# Shaping a minibinder for the MGS-like domain of carbamoyl phosphate synthase

The target was the MGS-like domain of the carbamoyl phosphate synthase large chain from Enterococcus faecalis. Its site centred on a loop and the helix following it, and the binder was an 80-residue miniprotein.

Target sequence: LHLPSYGAVLFTIADETKEEALEIAKRFSAIGYSLVATEGTADFLAKHQLPVKKVTKISNPEGETVLDVIRNGNAQVVISTMDKNRSSANQDGFSIRREAVEHGIPLFTSLDTANAILKVLESRAFTTEAI

Starting binder: SPSDENVRYYVWLEDKNGNIILSKKTKEEYEEIKKDIENLRKYFEKNGLPFPKDLEIVEEEVEGFDDEGKPVKLLIISFN

Structure prediction before any mutation:
């Protein structure tokens, strides 16, 4: 019954997991999602030639901020990993996670769970679109 | 805690080649998977959708012994 979902996946990824997240981002893009990411993550994905929309820090109101994306319903999935060794580097990550949960947006904090959802989405893309 | 010293955490995963492997995790990584699935279940419930069978997790507890003969508990997640 369910159609393949497409829309945007918001990535905010700690440096230590960016390489693993790259493959996940490629797979989301391959099945038709657009990619949105915070500054450092967006730069990393763009460096590996993925089309990605960069969103600004919470303090920059002149453009669409990361929280605006979540609040406006412009992210269907949020994937967020944190730096386990540098708690100060995680400040925006806590706000992003709280906002996703409060808006009922699927939030993945483990890339293993993100891989599991990708397998489901990839299998359903073939069944629904063929009709 | 001393009781947590002999608990080991694993997840059954499929690698890029399709092989099923048993991946060792930290306690935090293990709990993140469970929390992600709980949050996703709430999303499906809120939207009136059945939760996908492939995203169901099964937790197993396996008892064994370490190299010193002391009891060890293995906690293992698999996706359906």
């Amino acid at each position: 019954l369910h159609l393949p979902s497409y829309g945007a996946v918001l990535f905010t990824i700690a440096d230590e997991t960016k390489e693993e997240a790259l493959e996940i981002a490629k797979r989301f893009s391959a099945i038709g999602y657009s990619l949105v990411a915070t500054e450092g993550t967006a730069d990393f994905l763009a460096k590996h030639q993925l089309p990605v929309k960069k969103v600004t820090k919470i303090s920059n109101p002149e453009g669409e901020t990361v929280l605006d994306v979540i609040r406006n319903g412009n992210a269907q999935v949020v994937i967020s990993t944190m730096d386990k060794n540098r708690s100060s580097a995680n400040q925006d990550g806590f706000s992003i996670r709280r906002e996703a949960v409060e808006h009922g947006i699927p939030l993945f904090t483990s890339l293993d769970t993100a891989n599991a959802i990708l397998k489901v989405l990839e299998s359903r893309a073939f069944t629904t679109e063929a009709i | 805690s001393p009781s947590d010293e002999n608990v080991r955490y694993y997840v059954w995963l499929e690698d890029k080649n399709g092989n099923i492997i048993l991946s060792k995790k930290t306690k935090e990584e293990y709990e993140e998977i469970k929390k992600d699935i709980e949050n996703l279940r709430k999303y499906f419930e809120k939207n009136g959708l059945p939760f996908p069978k492939d995203l169901e997790i099964v937790e197993e507890e396996v008892e064994g012994f370490d190299d010193e003969g002391k009891p060890v508990k293995l906690l293992i997640i698999s996706f359906n």

Initially, the binder's first helix laid Ile33, Asp36, Ile37, Leu40 and Tyr43 along the target from Pro106 to Thr113. Binder Leu55 and Phe79 met the target helix, while binder Lys25 and Glu14 formed salt bridges with target Asp112 and Lys119, respectively.

Every structure and effect on binding described here was a computational prediction, not a measurement. Each candidate was made from, and compared with, the best design so far, called the reference.

## The target loop and its acidic neighbours

For binding to the target, glutamine in place of Asp36 was predicted to be highly detrimental. The aspartate had rested against target Phe108, Thr109 and Thr113, hydrogen-bonding to both threonines and to the backbone of Thr109 and Ser110. With glutamine, the binder could not be placed reliably. A short, negatively charged side chain probably suited these closely spaced donors near the start of a helix.

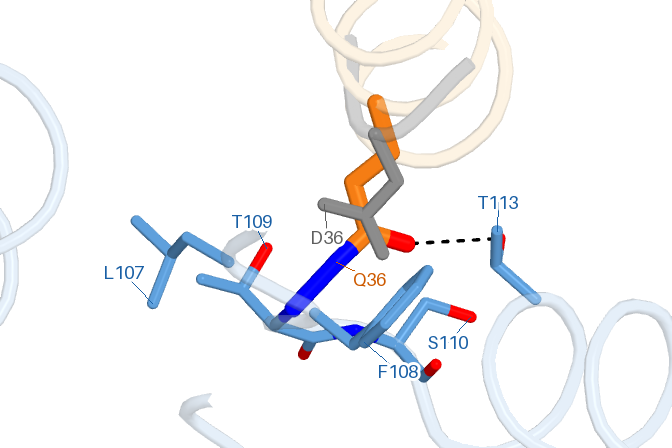
Glutamine in place of binder Asp36 beside target Leu107 to Ser110 and Thr113, with the old side chain gray, the new one orange and target residues blue. Each close-up shows one of several predicted models, with close polar atoms joined by dashes; the text goes by what most predictions agree on, which may be fewer bonds.

Judged against the reference, the candidate with arginine in place of both Lys25 and Glu29 had a firmer predicted hold. Arg25 kept the salt bridge to target Asp112 and also packed against it. Position 29, previously without a steady partner, now bridged to target Glu20 and Asp112, although binder Leu13 lost its packing on Asp112 and Glu14 its salt bridge. Added positive charge plausibly complemented this acidic patch, but the comparison could not separate the mutations. Both entered the new reference.

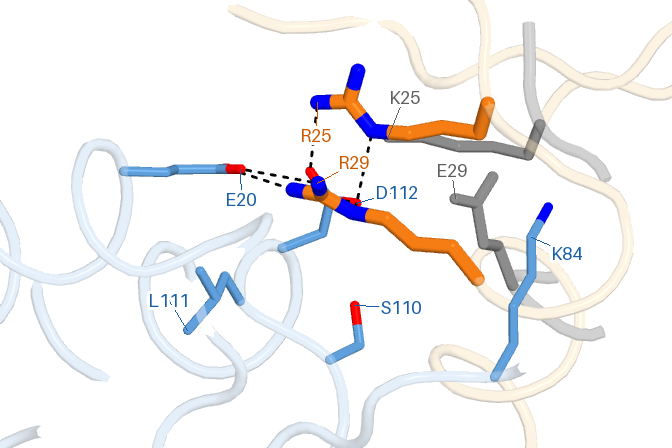
Arginine in place of binder Lys25 and Glu29, near target Glu20, Lys84 and Asp112.

The computed binding outcome for tryptophan in place of Arg25 was a large loss relative to the reference. Arginine had paired with target Asp112, whereas this candidate had no dependable pose. A bulky, neutral ring presumably could not replace that charge pairing.

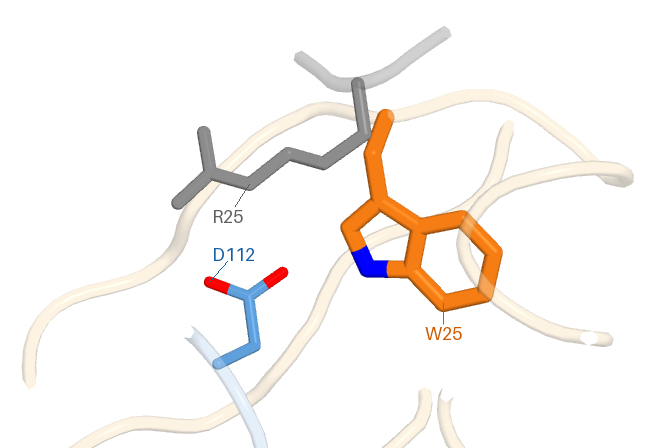
Tryptophan in place of binder Arg25, beside target Asp112.

When tryptophan in place of Asp36 was assessed, the computed verdict was strongly detrimental. No trustworthy arrangement of the complex emerged. The indole probably could neither fit against the target loop nor accept the hydrogen bonds that aspartate had.

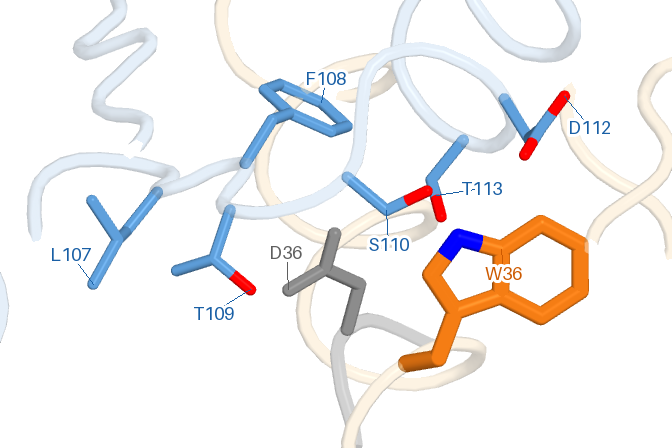
Tryptophan in place of binder Asp36, overlaid on the earlier pose near target Phe108, Thr109, Ser110 and Thr113.

## Along the target helix

With serine in place of Leu55, affinity was expected to fall sharply. From a binder loop, leucine had covered target Ala116, Ile117 and Val120; with serine, the binder's position became uncertain. A small polar group was likely a poor cover for this hydrophobic surface.

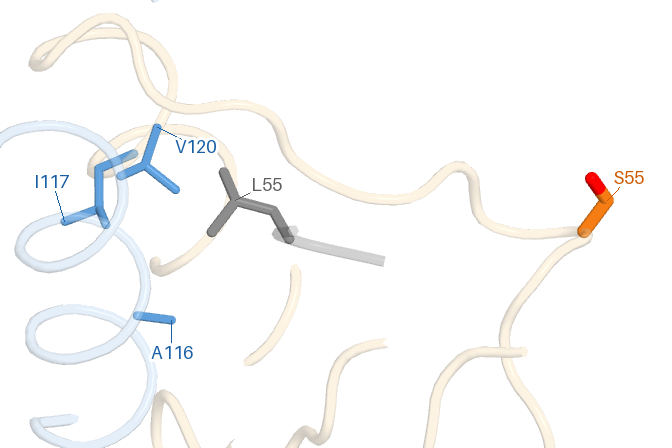
Serine in place of binder Leu55, overlaid on the earlier pose beside target Ala116, Ile117 and Val120.

Applied to the reference, phenylalanine in place of Asp36 strongly disfavored predicted binding. The binder adopted a different pose, with the ring against target Val77, Phe108, Ile117 and Leu121. This hydrophobic packing apparently did not compensate for the aspartate's hydrogen bonds.

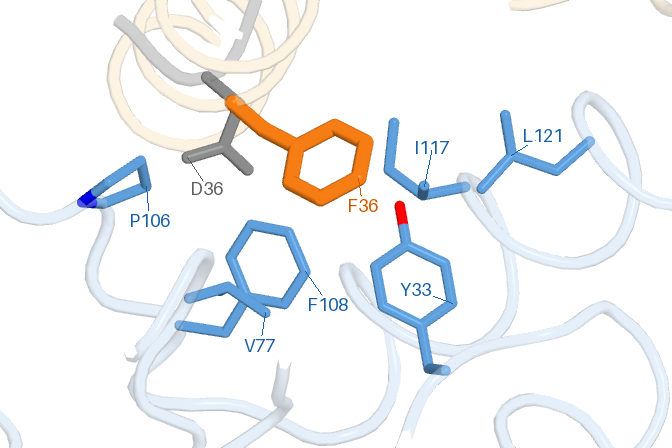
Phenylalanine in place of binder Asp36 near target Val77, Phe108, Ile117 and Leu121, with the old binder overlaid on the new pose.

For binding, alanine in place of Leu13 was predicted to be beneficial. Either side chain, on the binder's first strand, only grazed target Asp112. Elsewhere, binder Glu14 regained its salt bridge to target Lys119, and Arg25 stopped packing against Asp112 while keeping its charge pairing. Contacts at position 13 did not explain the gain, which may have been indirect. This candidate became the reference.

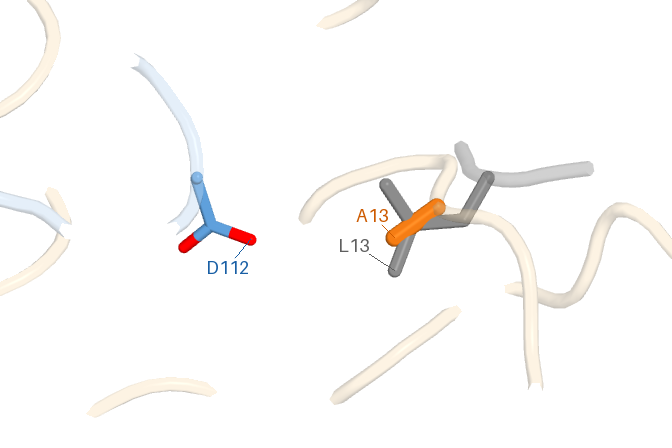
Alanine in place of binder Leu13, near target Asp112.

## Around target Glu20 and Asp112

Compared with the reference, the candidate with glutamate in place of Arg29 had a looser modelled hold. The salt bridges to target Glu20 and Asp112 gave way to a glancing contact with target Lys84, and binder Glu32 lost its packing against target Thr109. This reversal isolated position 29, supporting a contribution from arginine to the earlier double mutation.

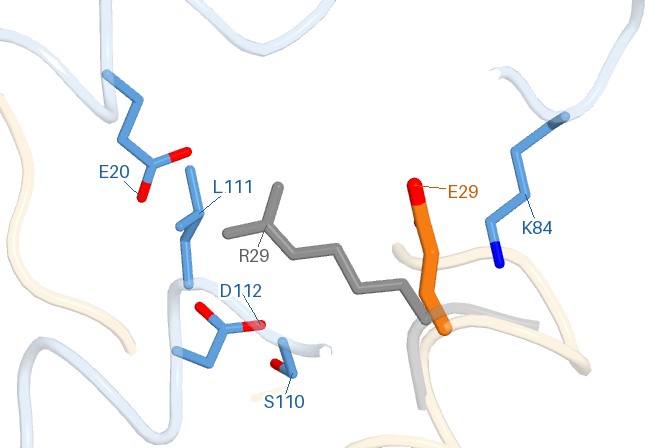
Glutamate in place of binder Arg29, near target Glu20, Lys84 and Asp112.

The predicted outcome for lysine in place of Arg29, together with tyrosine in place of Asp36, was a large loss. The reference had salt bridges at position 29 and hydrogen bonds at 36, but this candidate had no reliable placement. Earlier aromatic mutations made tyrosine the likelier cause, though lysine's effect remained unknown.

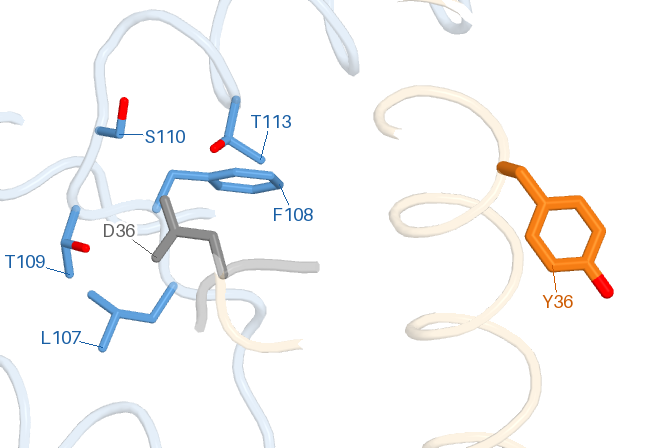
Tyrosine in place of binder Asp36, overlaid on the earlier pose near target Thr109, Ser110 and Thr113.

For tyrosine in place of Arg25, the computed verdict was severely detrimental. Tyrosine hydrogen-bonded to target Asp112 and lay against it, replacing the salt bridge. Binder Asp36 also gained a hydrogen bond to target Ser110, and binder Pro52 reached target Val120. As with tryptophan, the missing positive charge seemed important, here outweighing the new contacts.

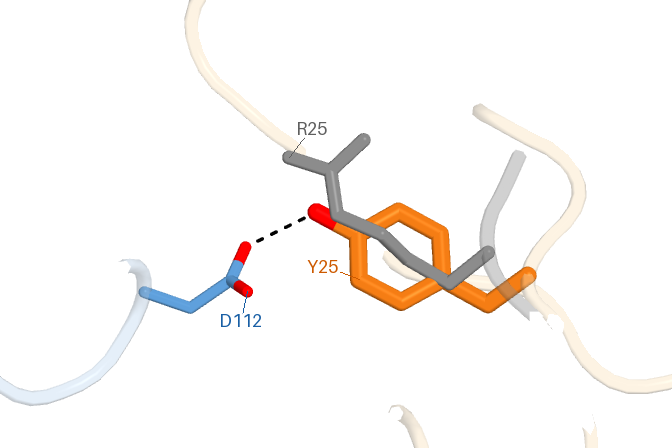
Tyrosine in place of binder Arg25, beside target Asp112.

## The edges and centre of the site

With asparagine in place of Leu49, affinity was expected to stay about the same. This binder loop residue had leaned on target Leu1, while asparagine found no lasting partner. The peripheral contact appeared dispensable, and the reference was kept.

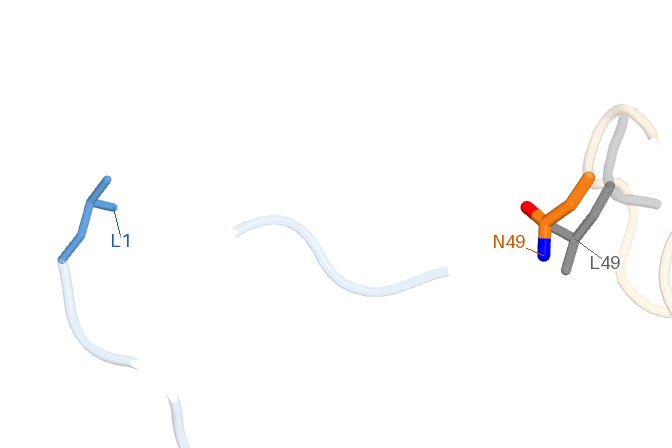
Asparagine in place of binder Leu49, near target Leu1.

Introduced into the reference, lysine in place of Ile33 heavily disfavored modelled binding. Isoleucine had sat against target Asp112; with lysine, the pose was unresolved. Despite the nearby acid, a long, charged side chain may have been difficult to accommodate at this point on the binder helix.

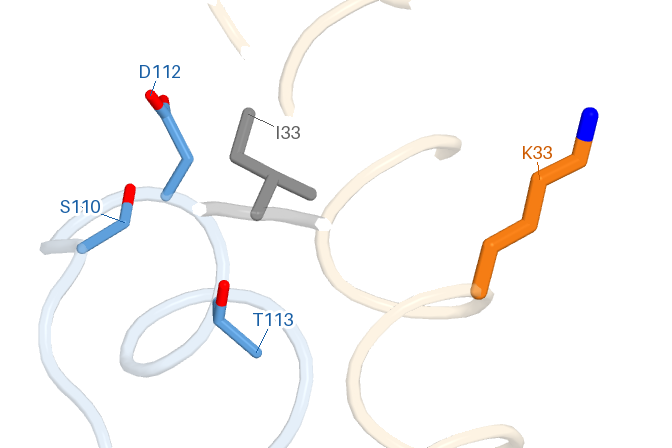
Lysine in place of binder Ile33, overlaid on the earlier pose near target Ser110, Asp112 and Thr113.

For binding to the target, tyrosine in place of Glu14 was predicted to be very detrimental. The first strand's salt bridge to target Lys119 disappeared, tyrosine made no persistent contact, and binder Glu32 no longer packed against target Thr109. Lost charge pairing probably contributed, but did not fully explain the drop, since an earlier reference had also lacked that bridge.

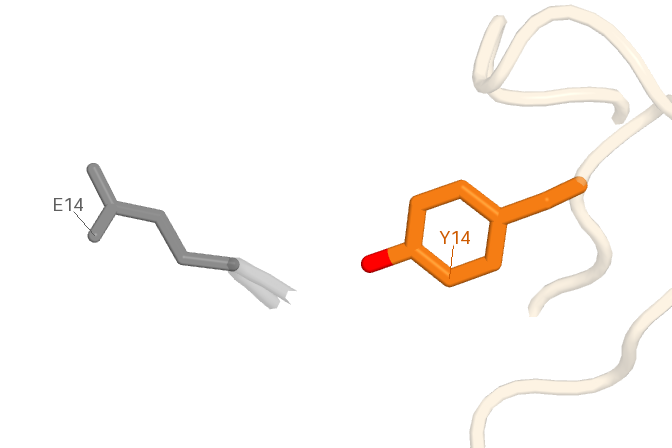
Tyrosine in place of binder Glu14, with the old binder overlaid on the new pose and no target residue close enough to draw.

## The face of the binder's first helix

Judged against the reference, alanine in place of Arg29 plus aspartate in place of Glu32 gave a looser predicted hold. Alanine merely brushed target Ser110, without arginine's bridges to Glu20 and Asp112. The shorter acid at position 32 still met target Thr109 but no longer Ser110. Either mutation could have contributed.

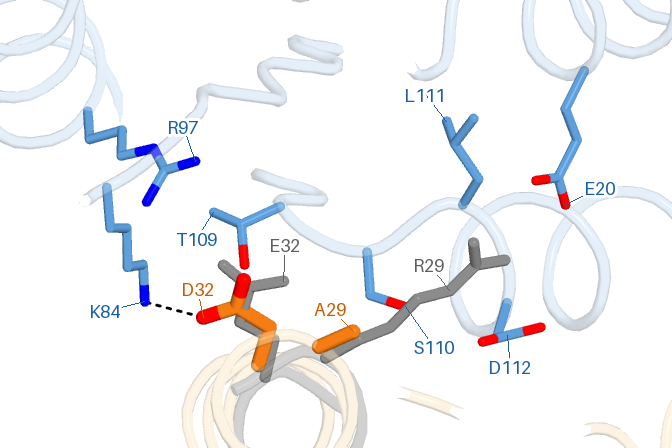
Alanine in place of binder Arg29 and aspartate in place of Glu32, near target Glu20, Thr109, Ser110 and Asp112.

The computed outcome for serine in place of Arg29 was a large loss against the reference. No credible pose was found. Serine could not reproduce the salt bridges to target Glu20 and Asp112, a likely reason for the loss, although the contacts did not explain why it cost more than glutamate had.

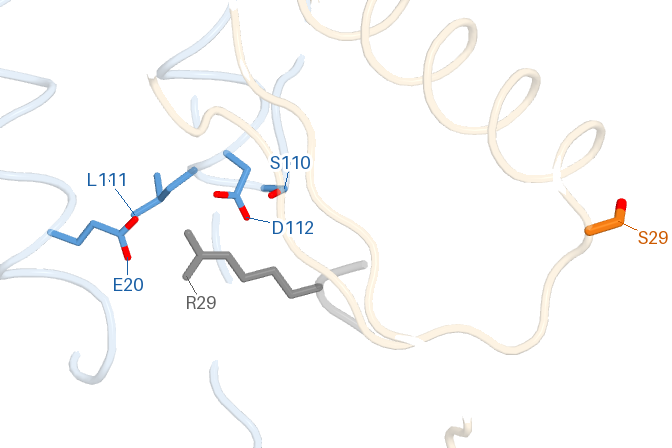
Serine in place of binder Arg29, overlaid on the earlier pose near target Glu20 and Asp112.

Asparagine in place of Asp36 received a strongly detrimental computed verdict. It retained hydrogen bonds to target Thr109 and packing against Thr113, but lost the bonds to Ser110 and Thr113 and the contact with Phe108. The pose shifted, and binder Glu32 and Ile37 lost their packing on the target threonines. Because asparagine is nearly the size of aspartate, the result suggested that the carboxylate itself mattered, with its charge and its ability to accept hydrogen bonds at either oxygen.

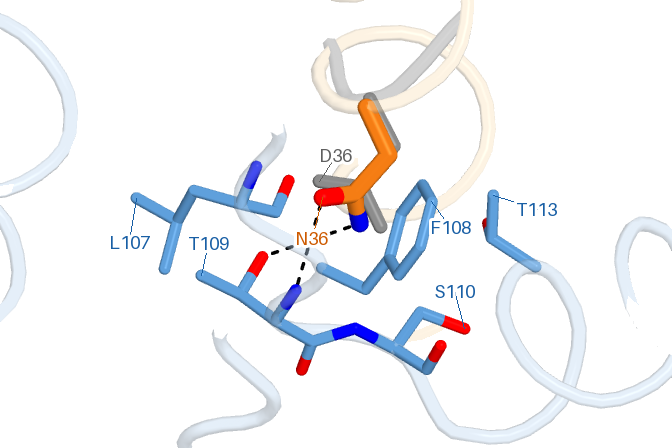
Asparagine in place of binder Asp36, near target Phe108, Thr109, Ser110 and Thr113.

With threonine in place of Ile33, affinity was expected to increase. Packing against target Asp112 was exchanged for a hydrogen bond to target Ser110, and binder Leu40 gained contact with target Ile117. Unlike lysine, threonine kept a compact, branched shape, and its hydroxyl plausibly suited the polar surroundings. This candidate became the reference.

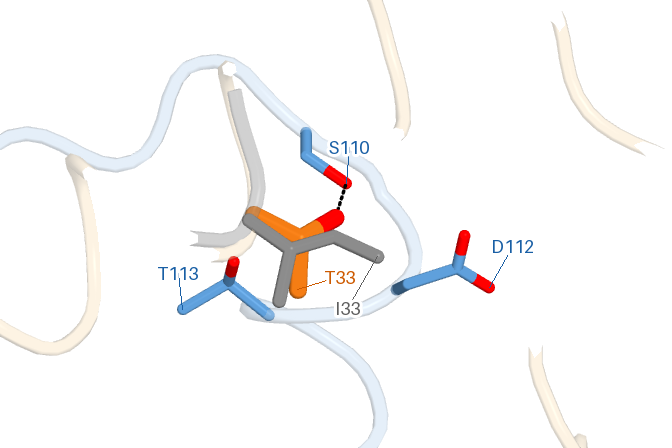
Threonine in place of binder Ile33, near target Ser110, Asp112 and Thr113.

Applied to that reference, methionine in place of Arg29 with tryptophan in place of Tyr43 disfavored predicted binding. Methionine only skimmed target Ser110, and the salt bridges were gone. Tryptophan preserved tyrosine's packing against target Leu1 and Pro106 and added a hydrogen bond to the Gly104 backbone. The loss was consistent with other replacements of Arg29, but tryptophan's own effect was not isolated.

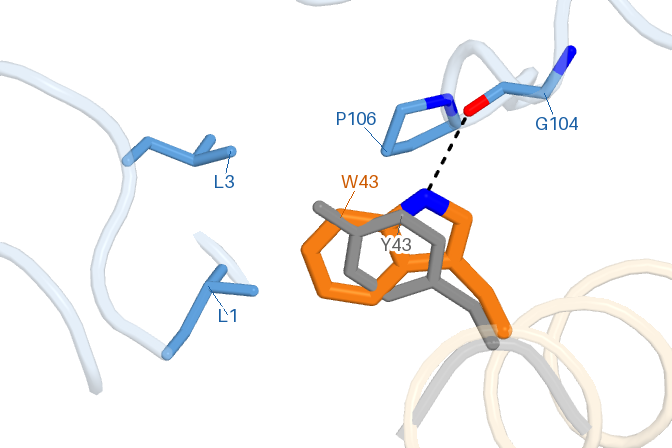
Tryptophan in place of binder Tyr43, near target Leu1, Leu3, Gly104 and Pro106.

## The interface as a whole

The best design carried alanine in place of Leu13, arginine in place of Lys25 and Glu29, and threonine in place of Ile33. It was predicted to bind far better than the starting binder, and its interface was modelled with confidence.

Final binder: SPSDENVRYYVWAEDKNGNIILSKRTKERYEETKKDIENLRKYFEKNGLPFPKDLEIVEEEVEGFDDEGKPVKLLIISFN

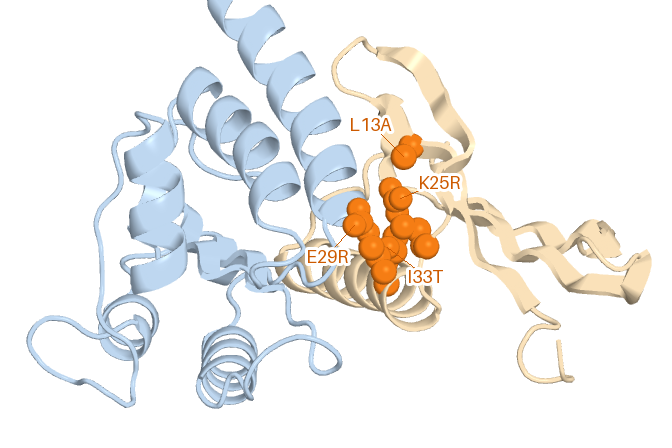
The final complex, with the target pale blue, the binder pale orange and side chains that differ from the start as orange spheres.

The predictions favored a polar centre flanked by charge pairs and hydrophobic packing. At the centre, binder Asp36 hydrogen-bonded to target Thr109, Ser110 and Thr113, with a compact threonine at position 33 also engaging Ser110. Arginines at binder positions 25 and 29 complemented the patch formed by target Glu20 and Asp112, while glutamate at 14 paired with target Lys119, beside a small alanine at 13. Position 55 favored hydrophobic leucine against the target helix. Binder Ile37, Leu40, Tyr43, Phe44 and Phe79 supplied further packing, though none was tested alone.

The predictions argued against amides or aromatic rings at binder position 36, aromatic rings at 25, serine or glutamate at 29, lysine at 33, tyrosine at 14 and serine at 55. Above all, they favored keeping the central hydrogen bonds and the salt bridges over trading them for a larger side chain's packing.